Side-chain replacements in a minibinder against peroxisomal multifunctional enzyme type 2

The target was peroxisomal multifunctional enzyme type 2 from Myrmicinae.

Target sequence: FYFAGAYIDLLDIKIGLPRANPCSGKTNLQSDALFTIIDEQVKRNPDEVKKINAIFLYNITVDGKPAAEWTLDLKKGEVHKGKPKSEKADTTLTIDDKDMVEIALGKLNPQLAFMRGKLKINGNIMLIQKLKNFMDTYKAKL

Starting binder sequence: SLAEKIRNQLLEAMEEAERRMEEAIKEYGGVSKELIKELKEISDDLFNSLLEILENNGIDVDSKRDDIRNIITLFTIMLMARALN

This is the structural model for those sequences.
């Protein structure tokens, strides 16, 4: 249930399922569903995730304005909304909501997004490579 | 509501595909060409099922096919990562 539900949320966002009142739902960011998916993976793979041993802060924007903050605390194996609770982030990323999801879906190259200024990175850039290598391990098997 | 009905039909298809994929992973016990072939087959069946559900409910999906496929690919990657770790 929890696993599939976030993917259905992404489908609903991309397709726009018919509603009697188009404004009936709360405003949801596409990346909210993505961070739910990441949280599930972090919870299911704690030893592999803790090998990254870093804290990432994602500043999600919409039309250049702050819209959400997400913390990936891979030292503790936690994902939550908001700023890091006890330690400063080792790396802070700033990216538009739709671009974040397009990177995850393989539609936007993250290196190209960085070069074009769509993905801004502050802090330890080498930790971004560790996170990418973790994700690529499973993607490459397909 | 109609959206909720459609959402539940999509969810049932996703959960059936999840069950089939988990069964295949358990049967093969690890990454192999045979497992990948079966996961792709289940993924294709899921894609067709989602299109059928949406079209039967009057939703035009032609411009959304790539997004649907990419979400299914993400689902398959994450399920494989979860089950094989």
């Amino acid at each position: 249930f929890y696993f599939a539900g976030a993917y259905i949320d992404l489908l609903d966002i991309k397709i726009g399922l018919p509603r009697a009142n188009p404004c009936s739902g709360k405003t949801n960011l596409q990346s909210d569903a993505l961070f739910t998916i990441i949280d599930e993976q972090v919870k299911r793979n704690p030893d592999e995730v803790k090998k990254i041993n870093a804290i990432f802060l994602y500043n999600i924007t919409v039309d250049g304005k702050p819209a959400a903050e997400w913390t990936l605390d891979l030292k503790k194996g936690e994902v939550h909304k908001g700023k890091p609770k006890s330690e400063k982030a080792d790396t802070t990323l700033t990216i538009d909501d739709k671009d974040m999801v397009e990177i995850a879906l393989g539609k936007l190259n993250p290196q190209l997004a960085f070069m074009r200024g769509k993905l801004k990175i502050n802090g330890n850039i080498m930790l971004i490579q560790k996170l990418k290598n973790f994700m690529d391990t499973y993607k490459a098997k397909l | 509501s109609l959206a909720e009905k459609i959402r539940n039909q999509l969810l049932e298809a996703m959960e059936e595909a999840e069950r089939r994929m988990e069964e295949a992973i358990k049967e093969y016990g690890g990454v192999s060409k045979e497992l990948i072939k079966e996961l792709k087959e289940i993924s294709d069946d899921l894609f067709n099922s989602l299109l059928e559900i949406l079209e039967n409910n009057g939703i035009d999906v032609d411009s959304k096919r790539d997004d649907i496929r990419n979400i299914i690919t993400l689902f398959t990657i994450m399920l494989m990562a979860r089950a094989l770790n």

All structures and outcomes described here came from computation, and no affinity was measured.

1. With R7S, E15R and D67N, the binder was predicted to bind far worse than the starting design, which served as the first reference. Binder Arg7 had formed a salt bridge with target Asp9 and a hydrogen bond to the Gly5 backbone, while binder Asp67 had paired with target Lys107. Binder Glu15 only grazed the target. The candidate had no reliable docked structure, but removing those charge pairs was a plausible cause.

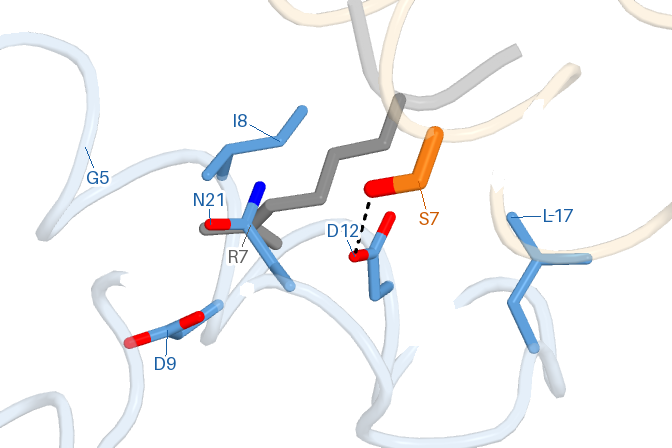
R7S beside target Gly5, Ile8 and Asp9, with the old side chain in gray, the new one in orange and target residues in blue. In every panel, a dashed line is a polar contact in that particular model; the description keeps to bonds found in a majority of the models.

2. Put simply, K64A with N70D made the modelled binder stick much less tightly. In the binder's third helix, Lys64 had rested against target Lys14 and Ile15, and Asn70 against target Leu105. Alanine probably could not reach as far as lysine, though the complex was too uncertain to show which replacement mattered.

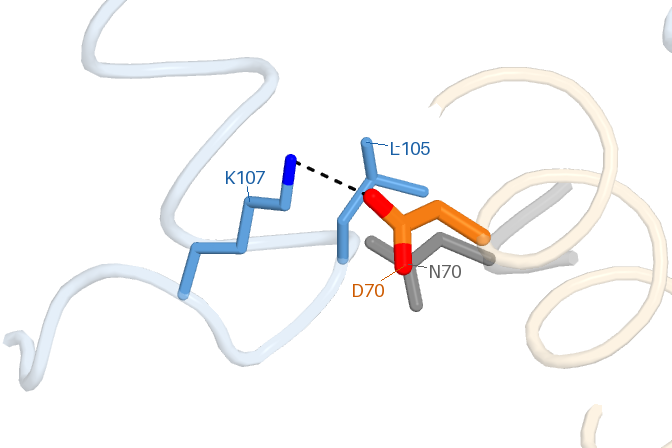
N70D with target Leu105 and Lys107.

3. Our model estimated that N70D alone diminished binding. The aspartate still touched target Leu105 and gained a salt bridge to Lys107, but binder Ile71 lost its contact with Leu105. An exposed charge pair may have been poor compensation for disturbed hydrophobic packing. The milder decline suggested that K64A had added to the previous candidate's loss.

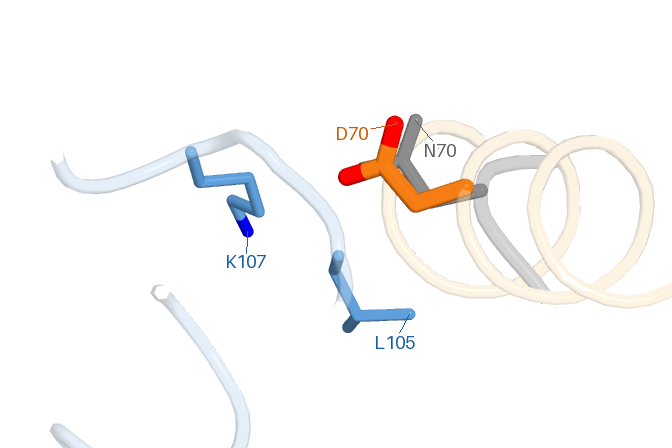
N70D near target Leu105 and Lys107.

4. Our calculations indicated that I59F strongly disfavored complex formation. In a binder loop, the phenylalanine settled against target Ile15 and Leu17, which isoleucine had only brushed. Although salt bridges appeared elsewhere, binder Leu2 and Ile6 came away from target Pro18, and binder Arg7 lost its hydrogen bond to Gly5. The ring may have displaced the start of the first helix.

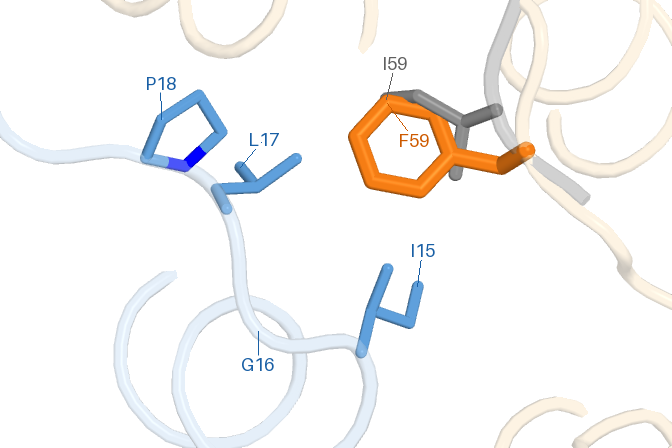
I59F with target Ile15, Leu17 and Pro18.

5. If E18V, K40M and M80D were made, the binder was expected to bind far worse, and no dependable complex emerged. Binder Glu18 and Lys40 had been marginal contacts, whereas Met80 had lain against target Lys141 and Leu142. A short carboxylate beside that leucine seemed the likeliest problem, although it was not tested alone.

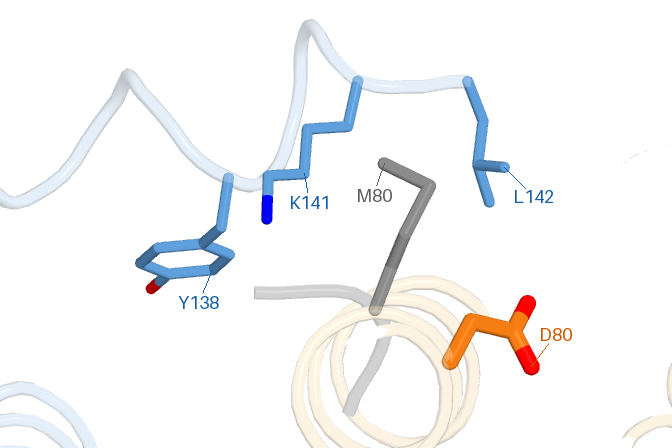
M80D with target Tyr138, Lys141 and Leu142.

6. In plain terms, L54V with I71F left a much weaker predicted grip on the target. Binder Leu54 had touched target Ile15, and binder Ile71 had nestled among target Tyr7, Leu10, Leu11 and Leu105. Valine may have fallen short while phenylalanine crowded its site, but there was no trustworthy structure to check.

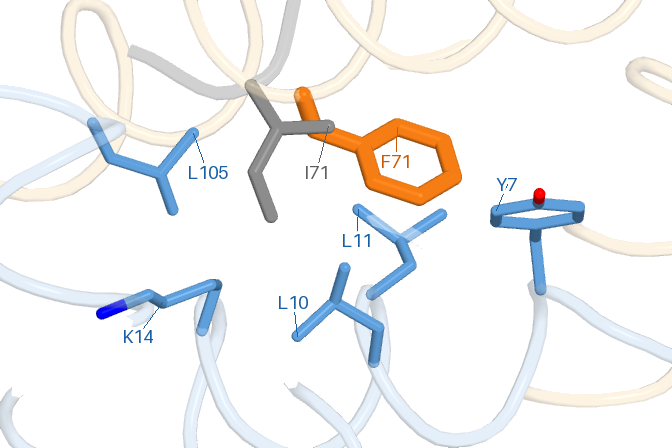
I71F among target Tyr7, Leu10, Leu11 and Leu105.

7. The model estimated that R7L with K64W sharply diminished binding. Leucine could not supply binder Arg7's polar bonds to target Gly5 and Asp9, and tryptophan put a rigid ring where flexible binder Lys64 had met target Lys14 and Ile15. Either could have contributed, since the candidate could not be placed with confidence.

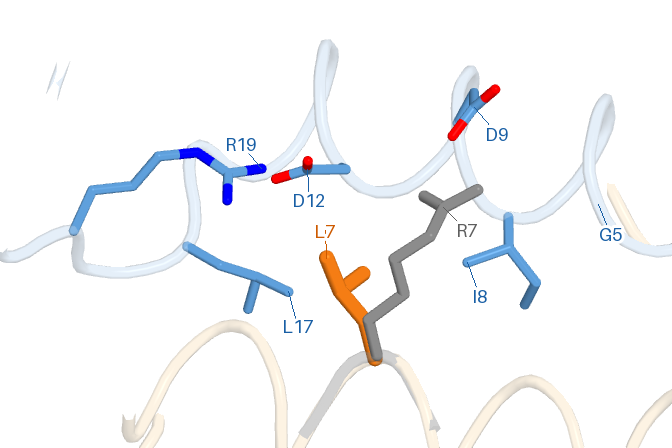
R7L with target Gly5, Ile8, Asp9 and Asp12.

8. By our calculations, M14L with A81K favored complex formation, and this candidate became the reference. Binder Leu14 kept methionine's contact with target Ile8 and exchanged Tyr7 for Ala4. Binder Ala81 had touched only target Tyr138, but lysine also reached Gln41, Phe134 and Thr137, hydrogen bonded to Thr137 and the Phe134 backbone, and formed a salt bridge with Glu48. A long aliphatic stem with a charged tip appeared to suit this mixed aromatic and polar patch, though the gain belonged to the replacements jointly.

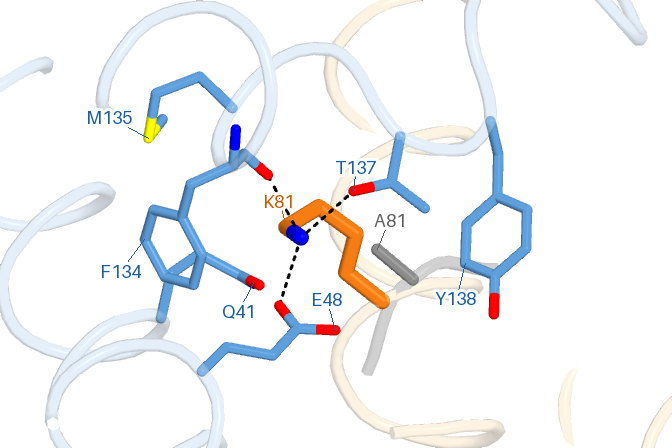
A81K with target Gln41, Glu48, Phe134, Thr137 and Tyr138.

9. Once A3M was made, the binder was predicted to bind far worse. Binder Ala3, at the start of the first helix, had sat against target Arg19. No credible docked arrangement was found with methionine, which suggested that this close approach left little room for a longer side chain.

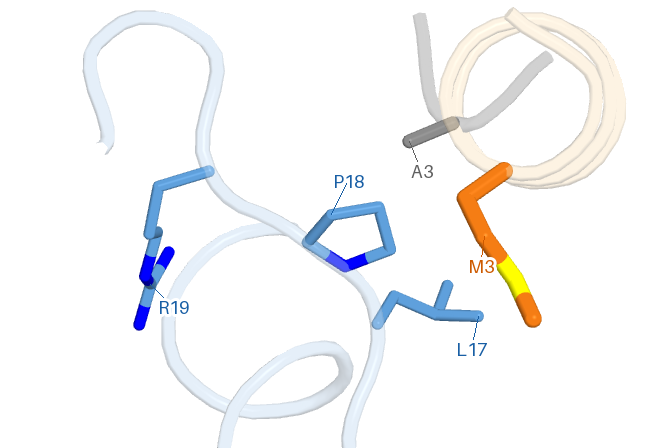
A3M beside target Leu17, Pro18 and Arg19.

10. Simply put, R82Q made the binder stick much less tightly in the model. Glutamine kept binder Arg82's contacts with target Phe3 and Arg44 and removed the positive charge next to Arg44, so the local chemistry did not explain the result. Farther away, some contacts formed while others disappeared, including that between binder Ile71 and target Tyr7.

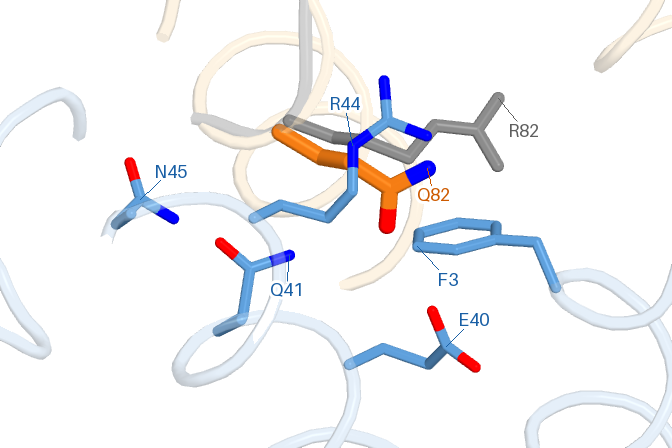
R82Q with target Phe3, Glu40 and Arg44.

11. We estimated that L54F, I71Y and F75Y together greatly diminished binding, and the modelled complex was unreliable. Binder Leu54 had met target Ile15, Ile71 the hydrophobic patch around Leu11, and Phe75 the rings of Phe3 and Tyr7. Every replacement added bulk, and the tyrosines brought hydroxyls that may have been costly to bury.

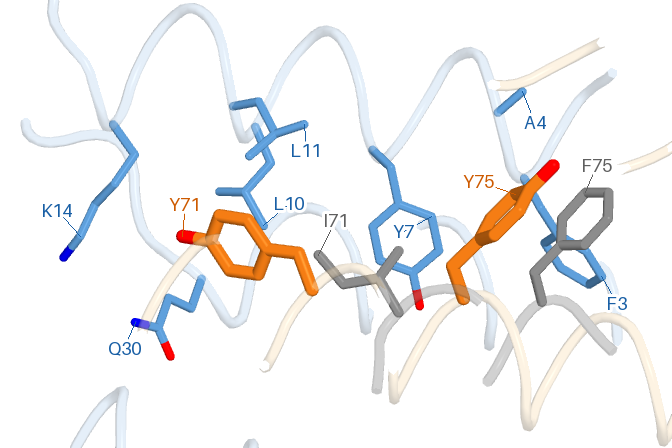
I71Y and F75Y with target Phe3, Tyr7, Leu10 and Leu11.

12. The calculations indicated that I77V favored complex formation, so it joined M14L and A81K in the reference. Binder Ile77 had contacted target Lys139 and Leu142, and valine retained only Lys139. The contacts gave no clear reason for the gain, though losing a methyl group may have eased the fit against the target's C-terminal end.

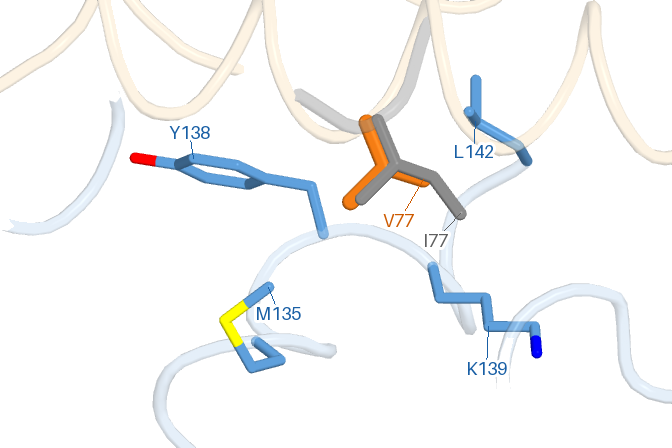
I77V with target Tyr138, Lys139 and Leu142.

13. With E23K, S43G and R82I added, the binder was expected to bind better, and all three passed into the reference. Binder positions 23 and 43 had no stable target contact before or after. At binder position 82, isoleucine gave up arginine's salt bridge to target Glu40 and its like-charge approach to Arg44, and fitted against Phe3, Glu40, Gln41 and Arg44. Binder Lys81 lost its pairing with target Glu48. Given the glutamine result, nonpolar packing seemed a better explanation than charge removal, but R82I was not isolated.

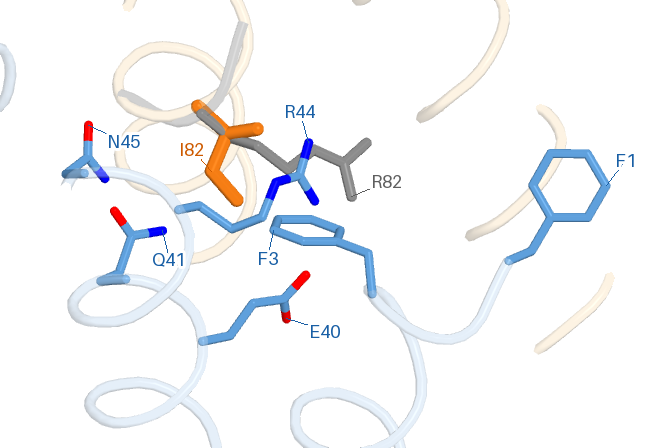
R82I with target Phe3, Glu40, Gln41 and Arg44.

14. In short, I71A made the predicted association much looser, with no convincing docked structure. Binder Ile71 had been surrounded by target Tyr7, Leu10, Leu11, Lys14 and Leu105, and alanine presumably left a cavity. Together with the earlier aromatic replacements, which had come in combinations, this pointed to a site suited to a medium-sized aliphatic side chain.

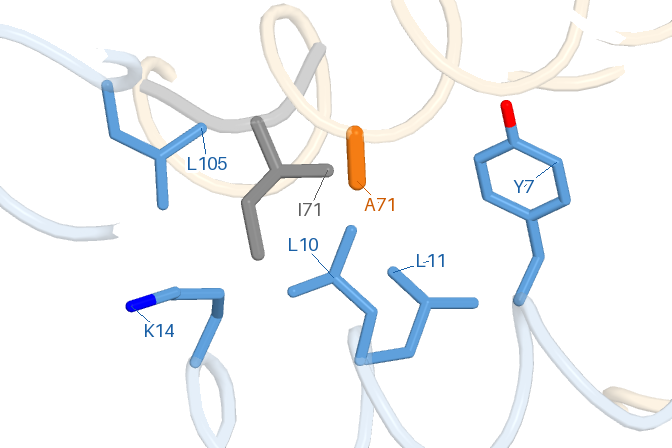
I71A among target Tyr7, Leu10, Leu11, Lys14 and Leu105.

15. Our model estimated that N70Q diminished binding. The longer amide left target Leu105 for Lys107, while binder Ile68 lost target Leu11 and binder Lys81 lost its hydrogen bond to Thr137. As with aspartate, engaging Lys107 coincided with poorer packing around Leu105, suggesting that asparagine's short, neutral side chain fitted this edge better.

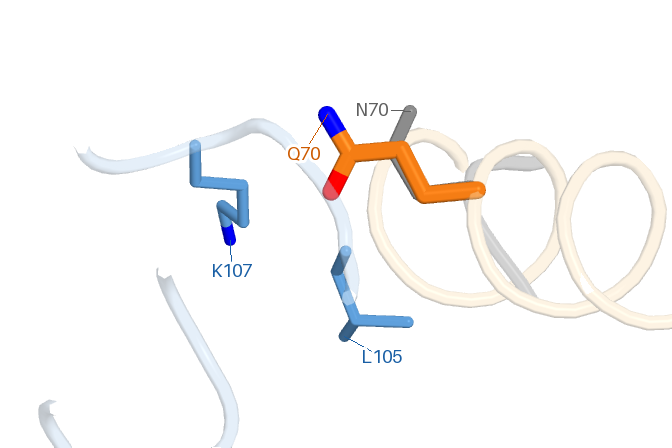
N70Q with target Leu105 and Lys107.

16. According to our calculations, L54Q with L79Y strongly disfavored complex formation. Binder Leu54 and Leu79 had made nonpolar contacts with target Ile15 and Phe3, respectively. Both replacements brought polar groups to those surfaces, a plausible penalty, although the binder's placement was too doubtful to confirm it.

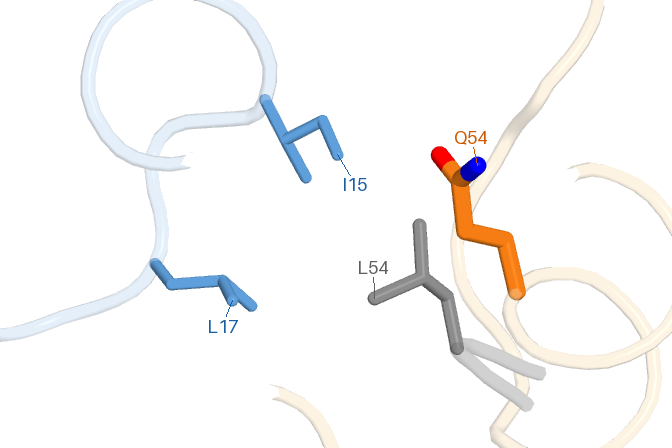
L54Q with target Ile15 and Leu17.

17. If R7T and M80I were made, the binder was predicted to bind far worse. Binder Arg7 had bridged target Asp9 and Asp12, despite lying near target Arg19, whereas threonine only skimmed Ile8 and Ala20. At binder position 80, isoleucine kept target Tyr138 but lost methionine's contact with Leu142. Both losses probably reflected shorter reach, and the missing salt bridges echoed the serine and leucine candidates.

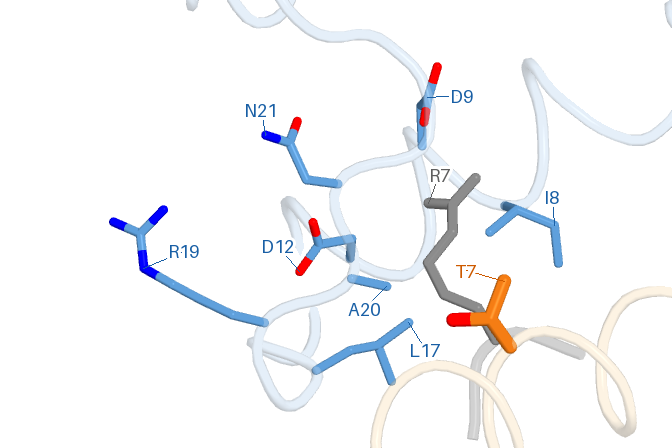
R7T with target Ile8, Asp9, Asp12 and Ala20.

18. Put simply, R19A, K40R and K64G made the modelled binder stick far less tightly. Binder position 19 had no lasting target contact either way. Binder Arg40 kept lysine's contact with target Leu142 and added hydrogen bonds to the Lys141 and Leu142 backbone. However, binder Gly64 nearly lost target Ile15, and binder Arg7 lost its salt bridge to Asp12. Glycine may have both removed packing and loosened the third helix, outweighing the new bonds.

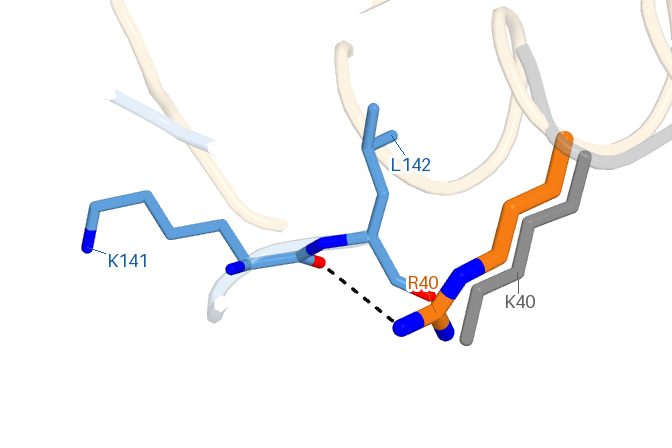
K40R with target Lys141 and Leu142.

19. The model estimated that I68Y with N70I greatly diminished binding. Binder Ile68 had lain against target Leu11 and Ile15, and Asn70 against Leu105. Tyrosine may have been too bulky, or branched isoleucine may have fitted poorly in asparagine's place. Without a dependable complex, these possibilities could not be separated.

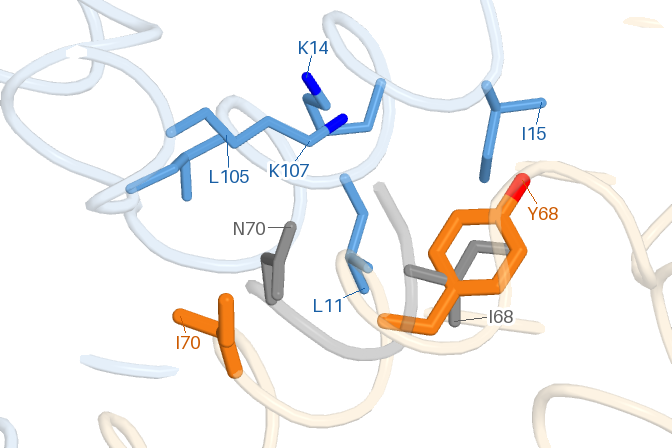
I68Y and N70I with target Leu11, Ile15 and Leu105.

The best design was candidate 13, carrying M14L, E23K, S43G, I77V, A81K and R82I. It was predicted to bind far better than the starting design, and its interface was modelled with confidence.

Final binder sequence: SLAEKIRNQLLEALEEAERRMEKAIKEYGGVSKELIKELKEIGDDLFNSLLEILENNGIDVDSKRDDIRNIITLFTVMLMKIALN

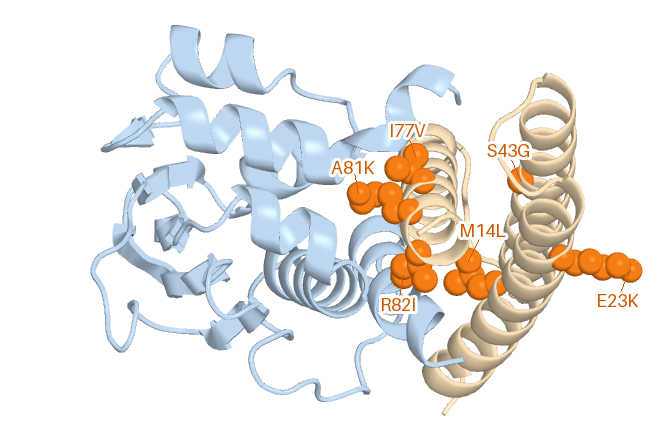
The final complex, with the target in pale blue, the binder in pale orange and side chains that differ from the start as orange spheres.

The predictions favored a binder whose third helix laid closely fitting hydrophobic side chains along the target's N-terminal helix. Binder Ile71 was central, among target Tyr7, Leu10, Leu11 and Leu105. It was flanked by binder Leu54 and Ile68 on target Ile15, and by Phe75, Met78 and Leu79 around target Phe3. Toward the target's C-terminus, the preferred binder residues were a compact Val77, a long nonpolar Met80 reaching Leu142, and Lys81 bonding to Phe134 and Thr137. Binder Ile82 supplied nonpolar packing beside target Phe3 and Arg44.

At the edges, the predictions favored a small residue at binder position 3 and asparagine at 70. They also supported keeping binder Arg7 opposite target Asp9 and Asp12, Asp67 opposite Lys107, and Lys64 over Ile15, although these positions were changed only in combinations. The changes to avoid were shrinking Ile71, adding aromatic bulk at 54, 59, 68 or 71, and placing polar groups on the hydrophobic contacts. A new salt bridge or hydrogen bond did not improve predicted binding when established packing around Leu105 or Ile15 was lost along with it.